We begin with a minibinder of 63 residues, built from three helices, for which the modelling finds no definite place on its target. That target is an MmcQ/YjbR family DNA-binding protein from Weissella. Every structure and every verdict on binding here is computed, and none comes from a measurement.

Here is the target: MNEKQLIKLIEVETDAYLSYPFNKPGVNSTIKWSVLKHQKNDKILAMVYVKDEELLMNVKLLPEHSESLRMLKGVEPGYHMNKKYWSTIAINNTELTLTELKNIIKESYELTR

And here is the starting binder: MERLSREEIERLAREAQRRFYEAAAAGSPLAEKLQFAWILLVMAIDPDEYEDYERVMRALRGQ

A model of the two together, with the target as the first chain:
Amino acid sequence: MNEKQLIKLIEVETDAYLSYPFNKPGVNSTIKWSVLKHQKNDKILAMVYVKDEELLMNVKLLPEHSESLRMLKGVEPGYHMNKKYWSTIAINNTELTLTELKNIIKESYELTR
Amino acid sequence: MERLSREEIERLAREAQRRFYEAAAAGSPLAEKLQFAWILLVMAIDPDEYEDYERVMRALRGQ
């Protein structure tokens, strides 16, 4: 799965809109953050970025779910986020199925509503 | 530590953004740390996402 496909998946599952609030225009040497937000309240429900050639997604989960998910390959404490709630998923280097990824995205949507 | 006001968090977020822009333009290795600080401060504007500011700052300082 590539970055555009992941962003579309999130937009379809949650009706989120895409923004780029943390980037410096014209600079390619820093991480480009694709930030998906709720249309009604502008809260961030997911972040998508590439680091070290790896496609990553940050999502908010219940604390117990976030802790248990971090036991899986390709899931780490949320990069640049509140680590109690947020986890970072290596989309192409995890054992999570597409169905599990959709459920995780929907949980993040509900927790950020 | 008492929770920072929304106005102070917003001020710190703008300062972190400015410092990130300078570091990124200079190719400084600090750019990622400053981007991290900026993201955390913007998240903290939402009271539901507010984390213990002292804990966050200690992590940024490498403690």

Each round makes one or two replacements in the best design so far and compares the variant with it. We open with A25E, in the binder's first helix. Without a settled pose, we cannot say what the alanine touches. The variant is predicted to bind the target about equally. The glutamate forms a salt bridge with target K24, but a charge pair on a loop may be worth little when water competes for both partners. We keep the starting design.

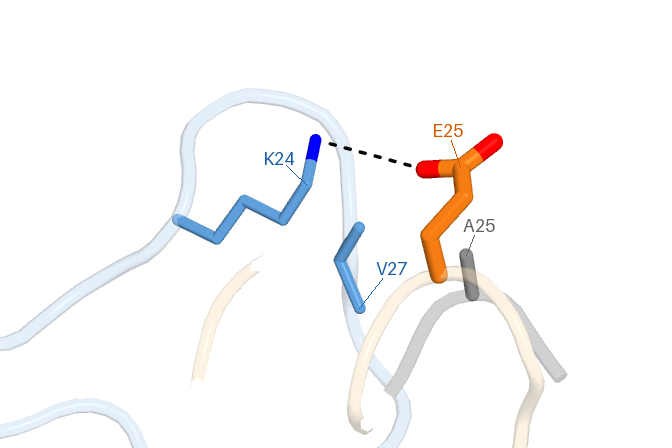
A25E near target K24 and V27, with the old side chain in gray, the new one in orange and the target's residues in blue. Each close-up shows one of several predicted models, with close polar atoms joined by dashes; the text goes by what most predictions agree on, which may be fewer bonds.

Next is Y21R, in the same helix, where the tyrosine likewise has no assignable partners. In this variant, the modelled bond with the target is weaker than in the starting design. There is still no reliable pose, so contacts cannot explain the difference. The tyrosine stays.

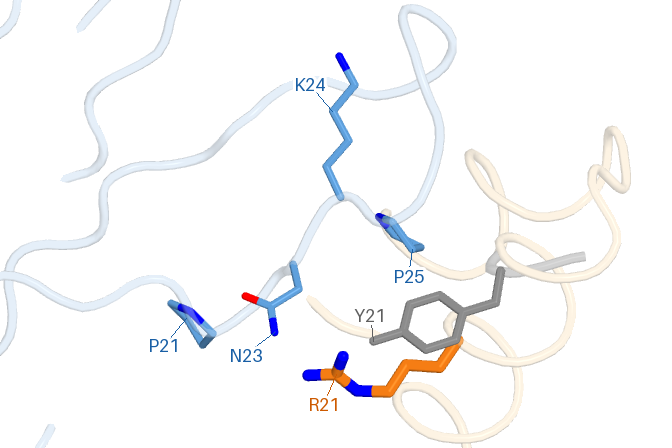
Y21R, shown with target P21, N23, K24 and P25.

Round three pairs Y21R with Q35F in the second helix, again with no contacts to go on for either old residue. The variant shows reduced predicted binding, and its placement remains uncertain. Since Y21R also lost ground alone, we cannot blame the phenylalanine. Neither is kept.

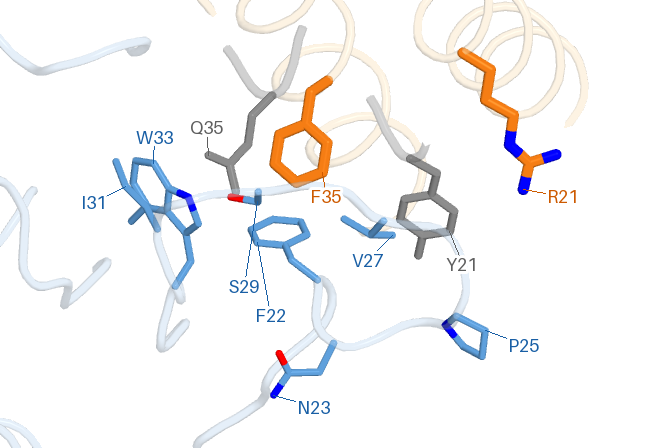
Q35F and Y21R, with target residues including F22, V27, I31 and W33.

Now take F36Q in the second helix together with D48Q in the loop after it, both at positions whose partners are unknown. With these replacements, binding is expected to improve. The binder now adopts a definite pose, with Q36 resting against target H80 and Q48 hydrogen bonding to target K60. Glutamine may suit these polar partners, though we cannot divide the credit between the two changes. Both go forward.

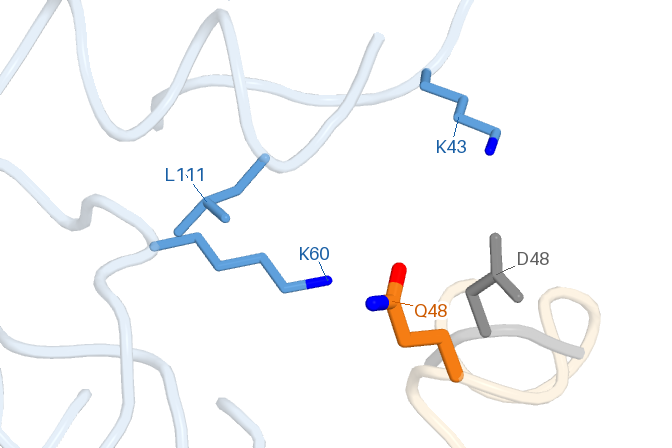
D48Q, shown with target K43, K60 and L111.

On that background comes A24M, where the first helix's alanine only grazes target K24, V27, S29 and T30. The variant is predicted to bind better. Methionine lies against target S29 and T30, plausibly spanning a gap that alanine is too short to fill. Elsewhere, binder E32 settles against target Y79, binder Q35 trades hydrogen bonds to target W33 and the F22 backbone for packing against H80, and binder W38 leaves target P21. We carry M24 forward.

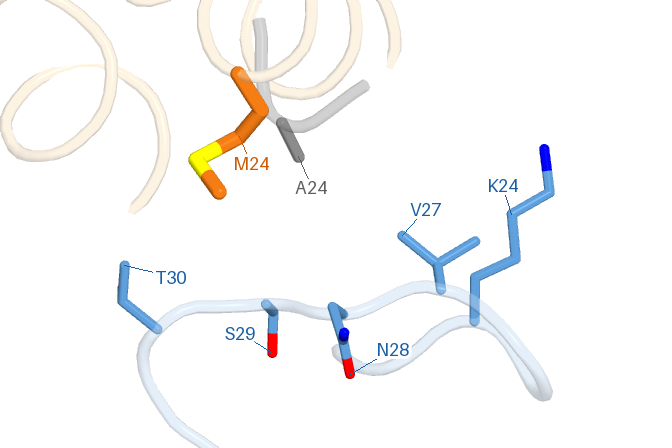
A24M beside target K24, V27, N28, S29 and T30.

Round six is I39M, in the middle of the second helix, where isoleucine sits against target F22, W33 and H80. The computed bond with the target is about as strong as in the best design so far. Methionine keeps those partners and reaches target M47, while binder Y21 meets target V27 and binder Q35 hydrogen bonds to target H80. Perhaps the cost of ordering a more flexible side chain offsets the added contact. We stay with isoleucine.

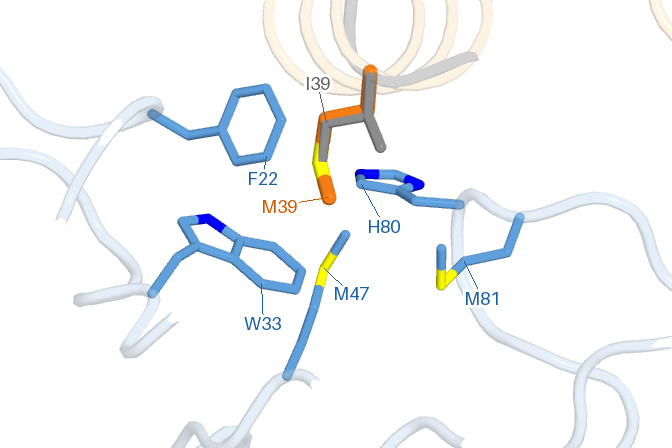
I39M among target F22, W33, M47, H80 and M81.

With Q36L we return to the binder glutamine that leans on target H80. This variant shows sharply reduced predicted binding, and the defined pose disappears. Both hydrophobic residues seen here, phenylalanine and leucine, occur in designs without a settled pose, which suggests that a polar amide is the better neighbour for that histidine.

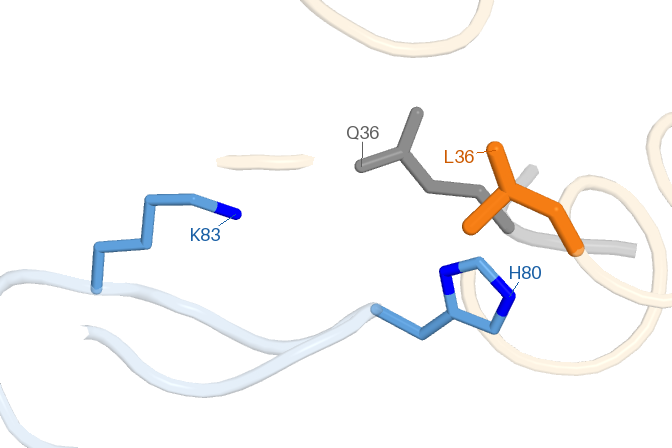
Q36L, shown with target H80 and K83.

Next, W38L replaces the second helix's tryptophan, which lies against target F22. With this replacement, binding is expected to be badly compromised. The binder can no longer be placed reliably. Leucine is hydrophobic too, but it probably cannot supply the broad, flat surface that tryptophan offers a phenylalanine ring.

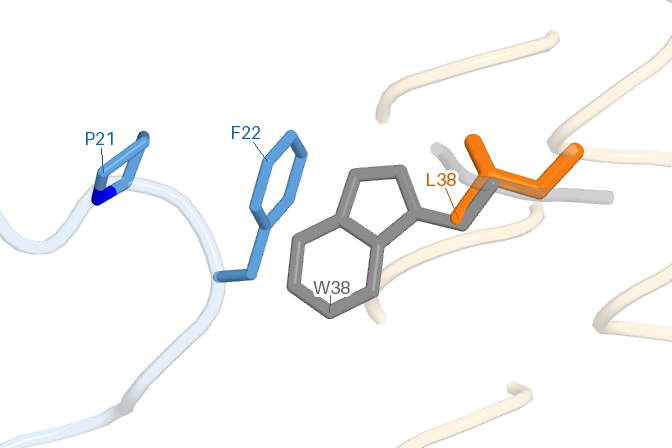
W38L laid onto the earlier design's pose, with target P21 and F22.

At the same position, W38M puts a flexible side chain where the tryptophan meets target F22. The variant is predicted to bind far worse, again without a clear pose. Two smaller, nonaromatic residues give the same result, so the ring's size or shape seems to matter. W38 stays.

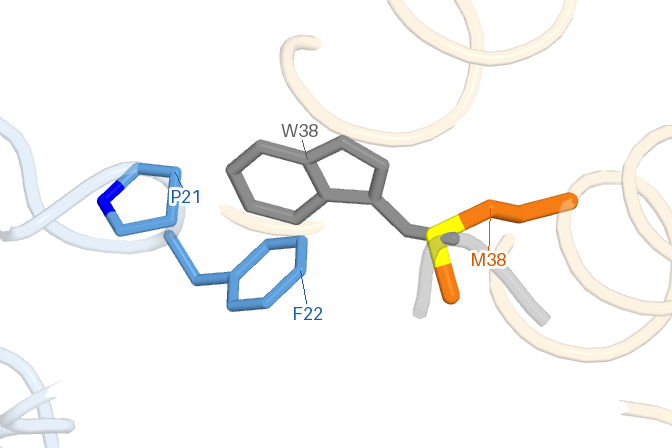
W38M laid onto the earlier design's pose, beside target P21 and F22.

Round ten moves to the loop after the second helix, with E49L. The glutamate forms a salt bridge with target K60, and both hydrogen bonds to and rests against target W86. In the variant, the modelled bond is far weaker than in the best design so far. No dependable pose remains, probably because leucine can provide neither the charge nor the hydrogen bond.

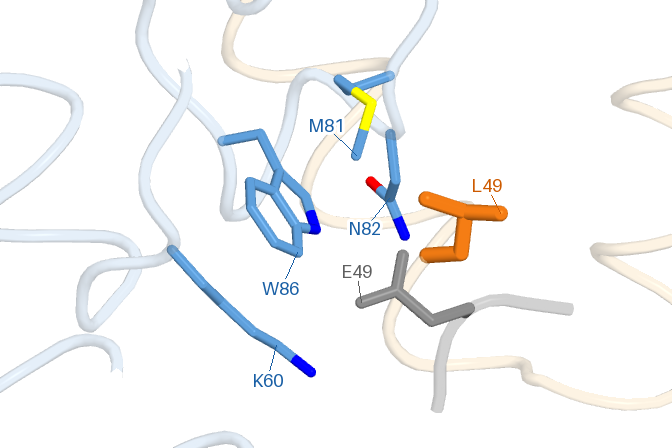
E49L laid onto the earlier design's pose, with target K60, M81, N82 and W86.

E32L makes the same exchange early in the second helix, where glutamate hydrogen bonds to target Y79 and lies against both Y79 and H80. The variant shows reduced predicted binding. Leucine merely brushes H80, and losing the hold on the tyrosine is the likely cost. We keep the glutamate.

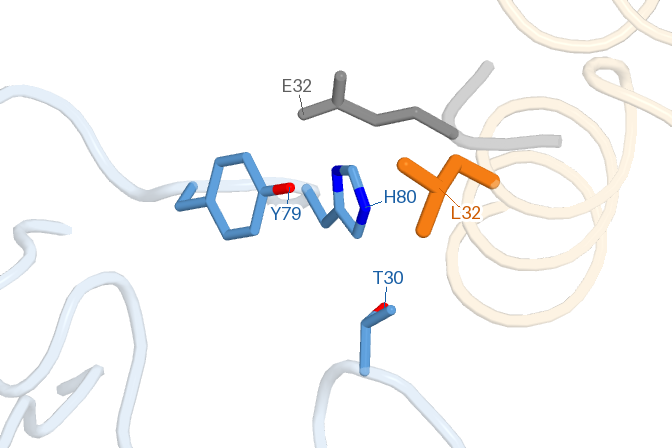
E32L near target T30, Y79 and H80.

Round twelve combines I39W and E51T. The isoleucine contacts target F22, W33 and H80, while the glutamate, in the binder's loop, pairs with target K84. With both replaced, binding is expected to suffer severely, and the model cannot settle on a pose. Tryptophan may be too bulky for a space that accepts isoleucine or methionine, but the salt bridge goes too, and we cannot separate the effects.

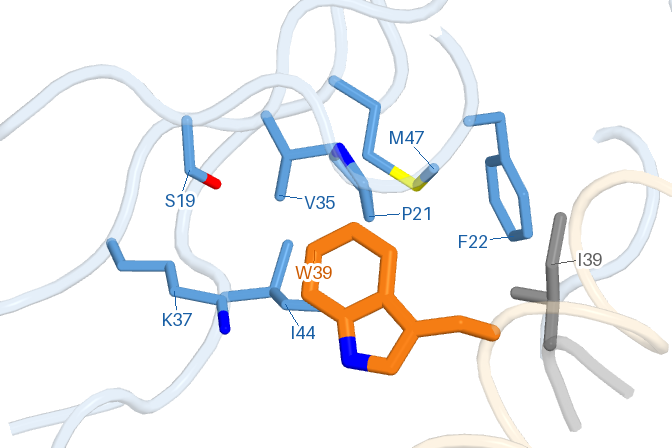
I39W, with target residues including F22, V35, K37, I44 and M47.

Now consider P47N, at the end of the second helix, where proline makes no consistent contact with the target. The variant is predicted to bind far better. Asparagine nestles against target K43 and I44 and hydrogen bonds to the I44 backbone, which plausibly fastens this end of the helix. Binder D46 also switches its salt bridge from target K43 to K37, binder E49 adds packing against target K60, and binder Y21 gains a hydrogen bond to the backbone of target F22. The benefit may therefore be spread across the interface. This becomes the best design so far.

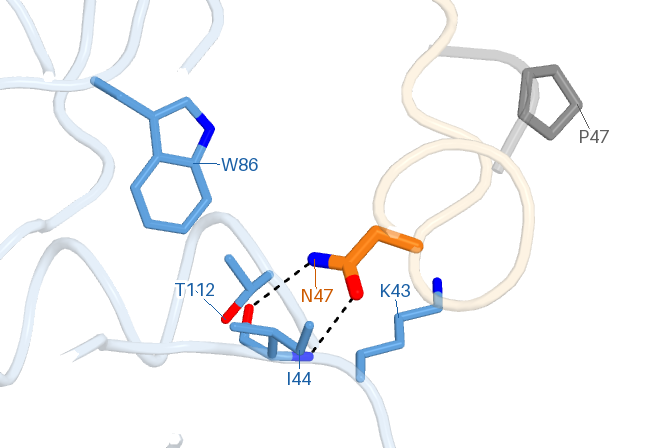
P47N, with the old binder laid onto the new pose, beside target K43, I44, W86 and T112.

From there, E49A shortens the loop glutamate, which packs against target K60 and W86, with a salt bridge to the first and a hydrogen bond to the second. The computed bond with the target is weaker than in the best design so far. Alanine finds no lasting partner, and the hydrogen bond to target N82 passes from binder E51 to D52. Together with the leucine result, this points to the carboxylate as the useful feature.

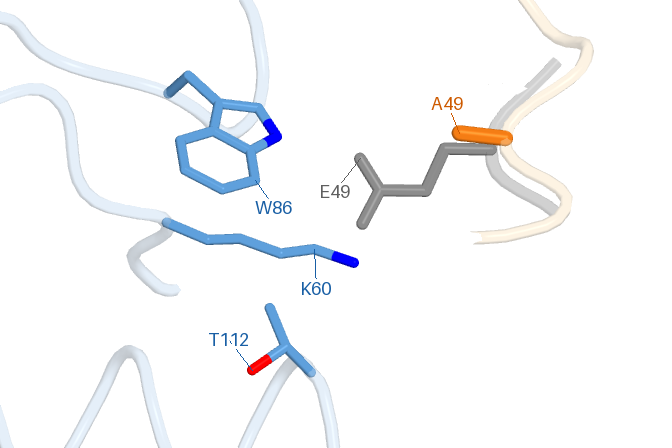
E49A, shown with target K60, W86 and T112.

Round fifteen is M43W, where the second helix's methionine fits against target I44, M81 and W86. The variant shows greatly reduced predicted binding and has no well-defined placement. A slender methionine can bend to fit among those side chains, whereas a rigid double ring probably cannot.

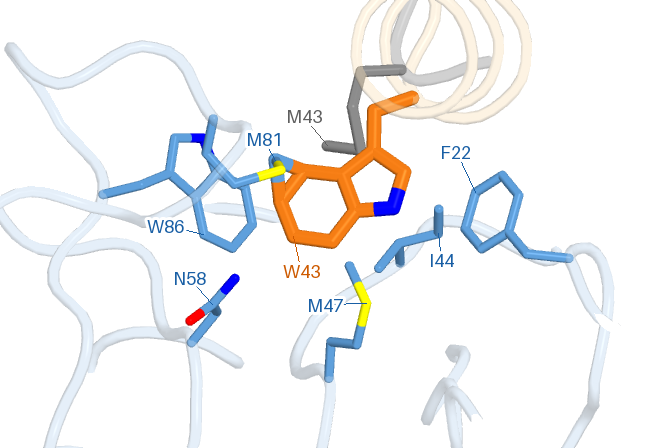
M43W among target F22, I44, M47, N58, M81 and W86.

Back in the loop, E51Q removes the charge from a glutamate that now hydrogen bonds to target N82. With this replacement, binding is expected to be compromised. Glutamine only skims N82, and binder E49 loses its packing against target K60 and W86. The charged group may be the better hydrogen bond acceptor, helping to seat the whole loop.

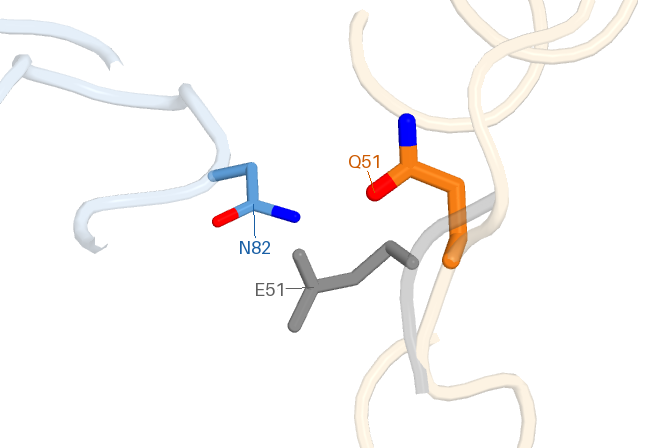
E51Q beside target N82.

Then comes L40F, at a leucine in the second helix that touches target M81. The variant is predicted to bind far worse. Phenylalanine still touches M81, so the local contact does not explain it. Farther away, binder Q35, W38 and M43 gain contacts with target F22, P21 and M47, respectively, but binder Y21 loses its hydrogen bond to the target's F22 backbone, and binder E32 its packing against target Y79 and H80. The larger ring may nudge the binder into a poorer fit.

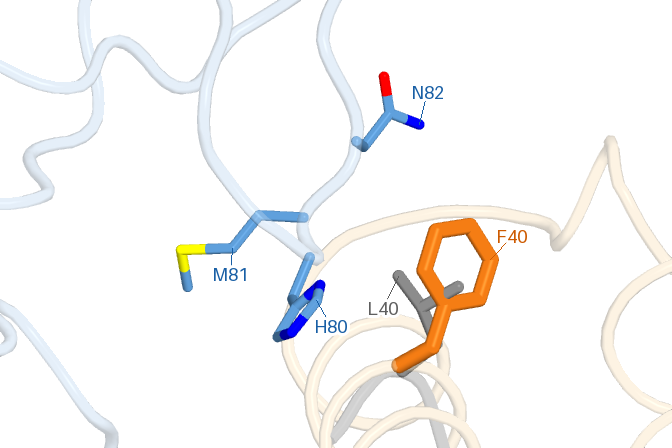
L40F near target H80, M81 and N82.

E51R reverses the charge of the loop glutamate that hydrogen bonds to target N82. In this variant, the modelled bond with the target is weaker than in the best design so far. Arginine makes only glancing contact with N82. Like glutamine, it fails to keep the hydrogen bond, consistent with a preference for an acidic side chain.

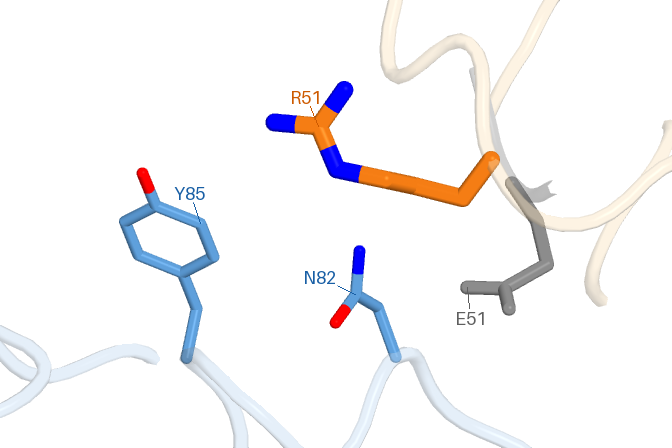
E51R, shown with target N82 and Y85.

Round nineteen takes Q35F on its own, replacing a glutamine that rests against target W33 and H80. The variant shows essentially unchanged predicted binding. Phenylalanine keeps both partners and adds target F22 and I31, and binder D46 meets target I44. However, binder M24 loses its packing against target T30, as does binder E32 against target Y79, so gains and losses may cancel. The glutamine stays.

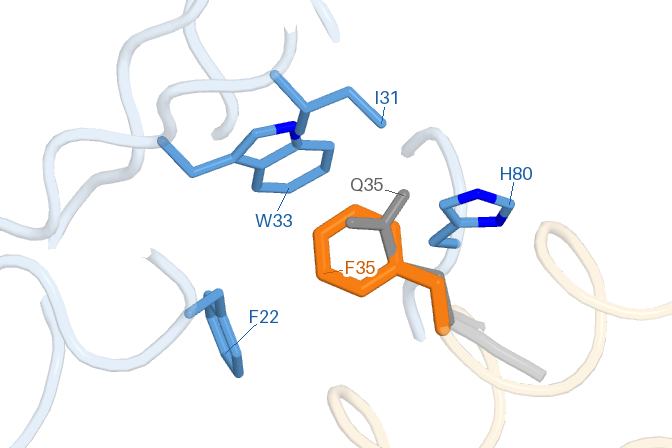
Q35F among target F22, I31, W33 and H80.

The best design overall is therefore the one from round thirteen, carrying A24M, F36Q, P47N and D48Q. It has a confidently modelled interface and is predicted to bind far better than the start.

Here is its sequence: MERLSREEIERLAREAQRRFYEAMAAGSPLAEKLQQAWILLVMAIDNQEYEDYERVMRALRGQ

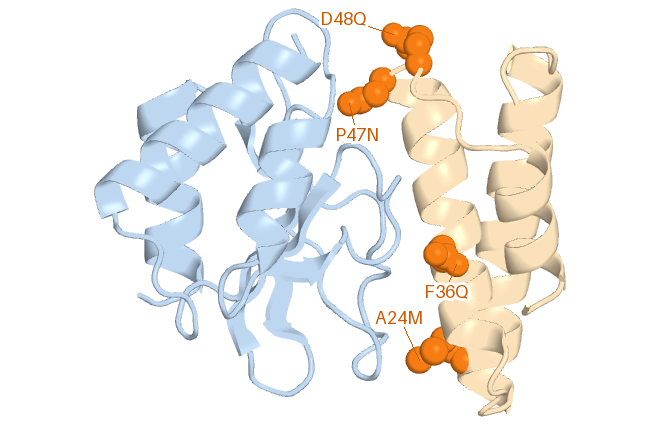
The whole final complex, with the target in pale blue, the binder in pale orange and the side chains that differ from the start as orange spheres.

So what does this target want from a binder? The predictions favor a helix that lays a closely fitted hydrophobic face across target F22, W33, I44, H80, M81 and W86. On the binder, that means a large aromatic at 38, isoleucine or methionine at 39, leucine at 40 and a flexible methionine at 43. Position 35 accepts glutamine or phenylalanine. From the first helix, they favor tyrosine at 21 and methionine at 24, reaching the target loop that runs from F22 to T30.

Around that face, the predictions favor specific polar groups on the binder: glutamate at 32 for target Y79, glutamine at 36 for target H80, asparagine at 47 for the backbone of target I44, glutamate at 49 for target K60 and W86, and glutamate at 51 for target N82. They argue against leucine at 32, 36 or 49, against removing the negative charge at 49 or 51, against shrinking W38, and against bulky rings at 40, 43 and possibly 39. And extra contacts alone need not improve predicted binding, so judge each replacement by what happens across the whole interface.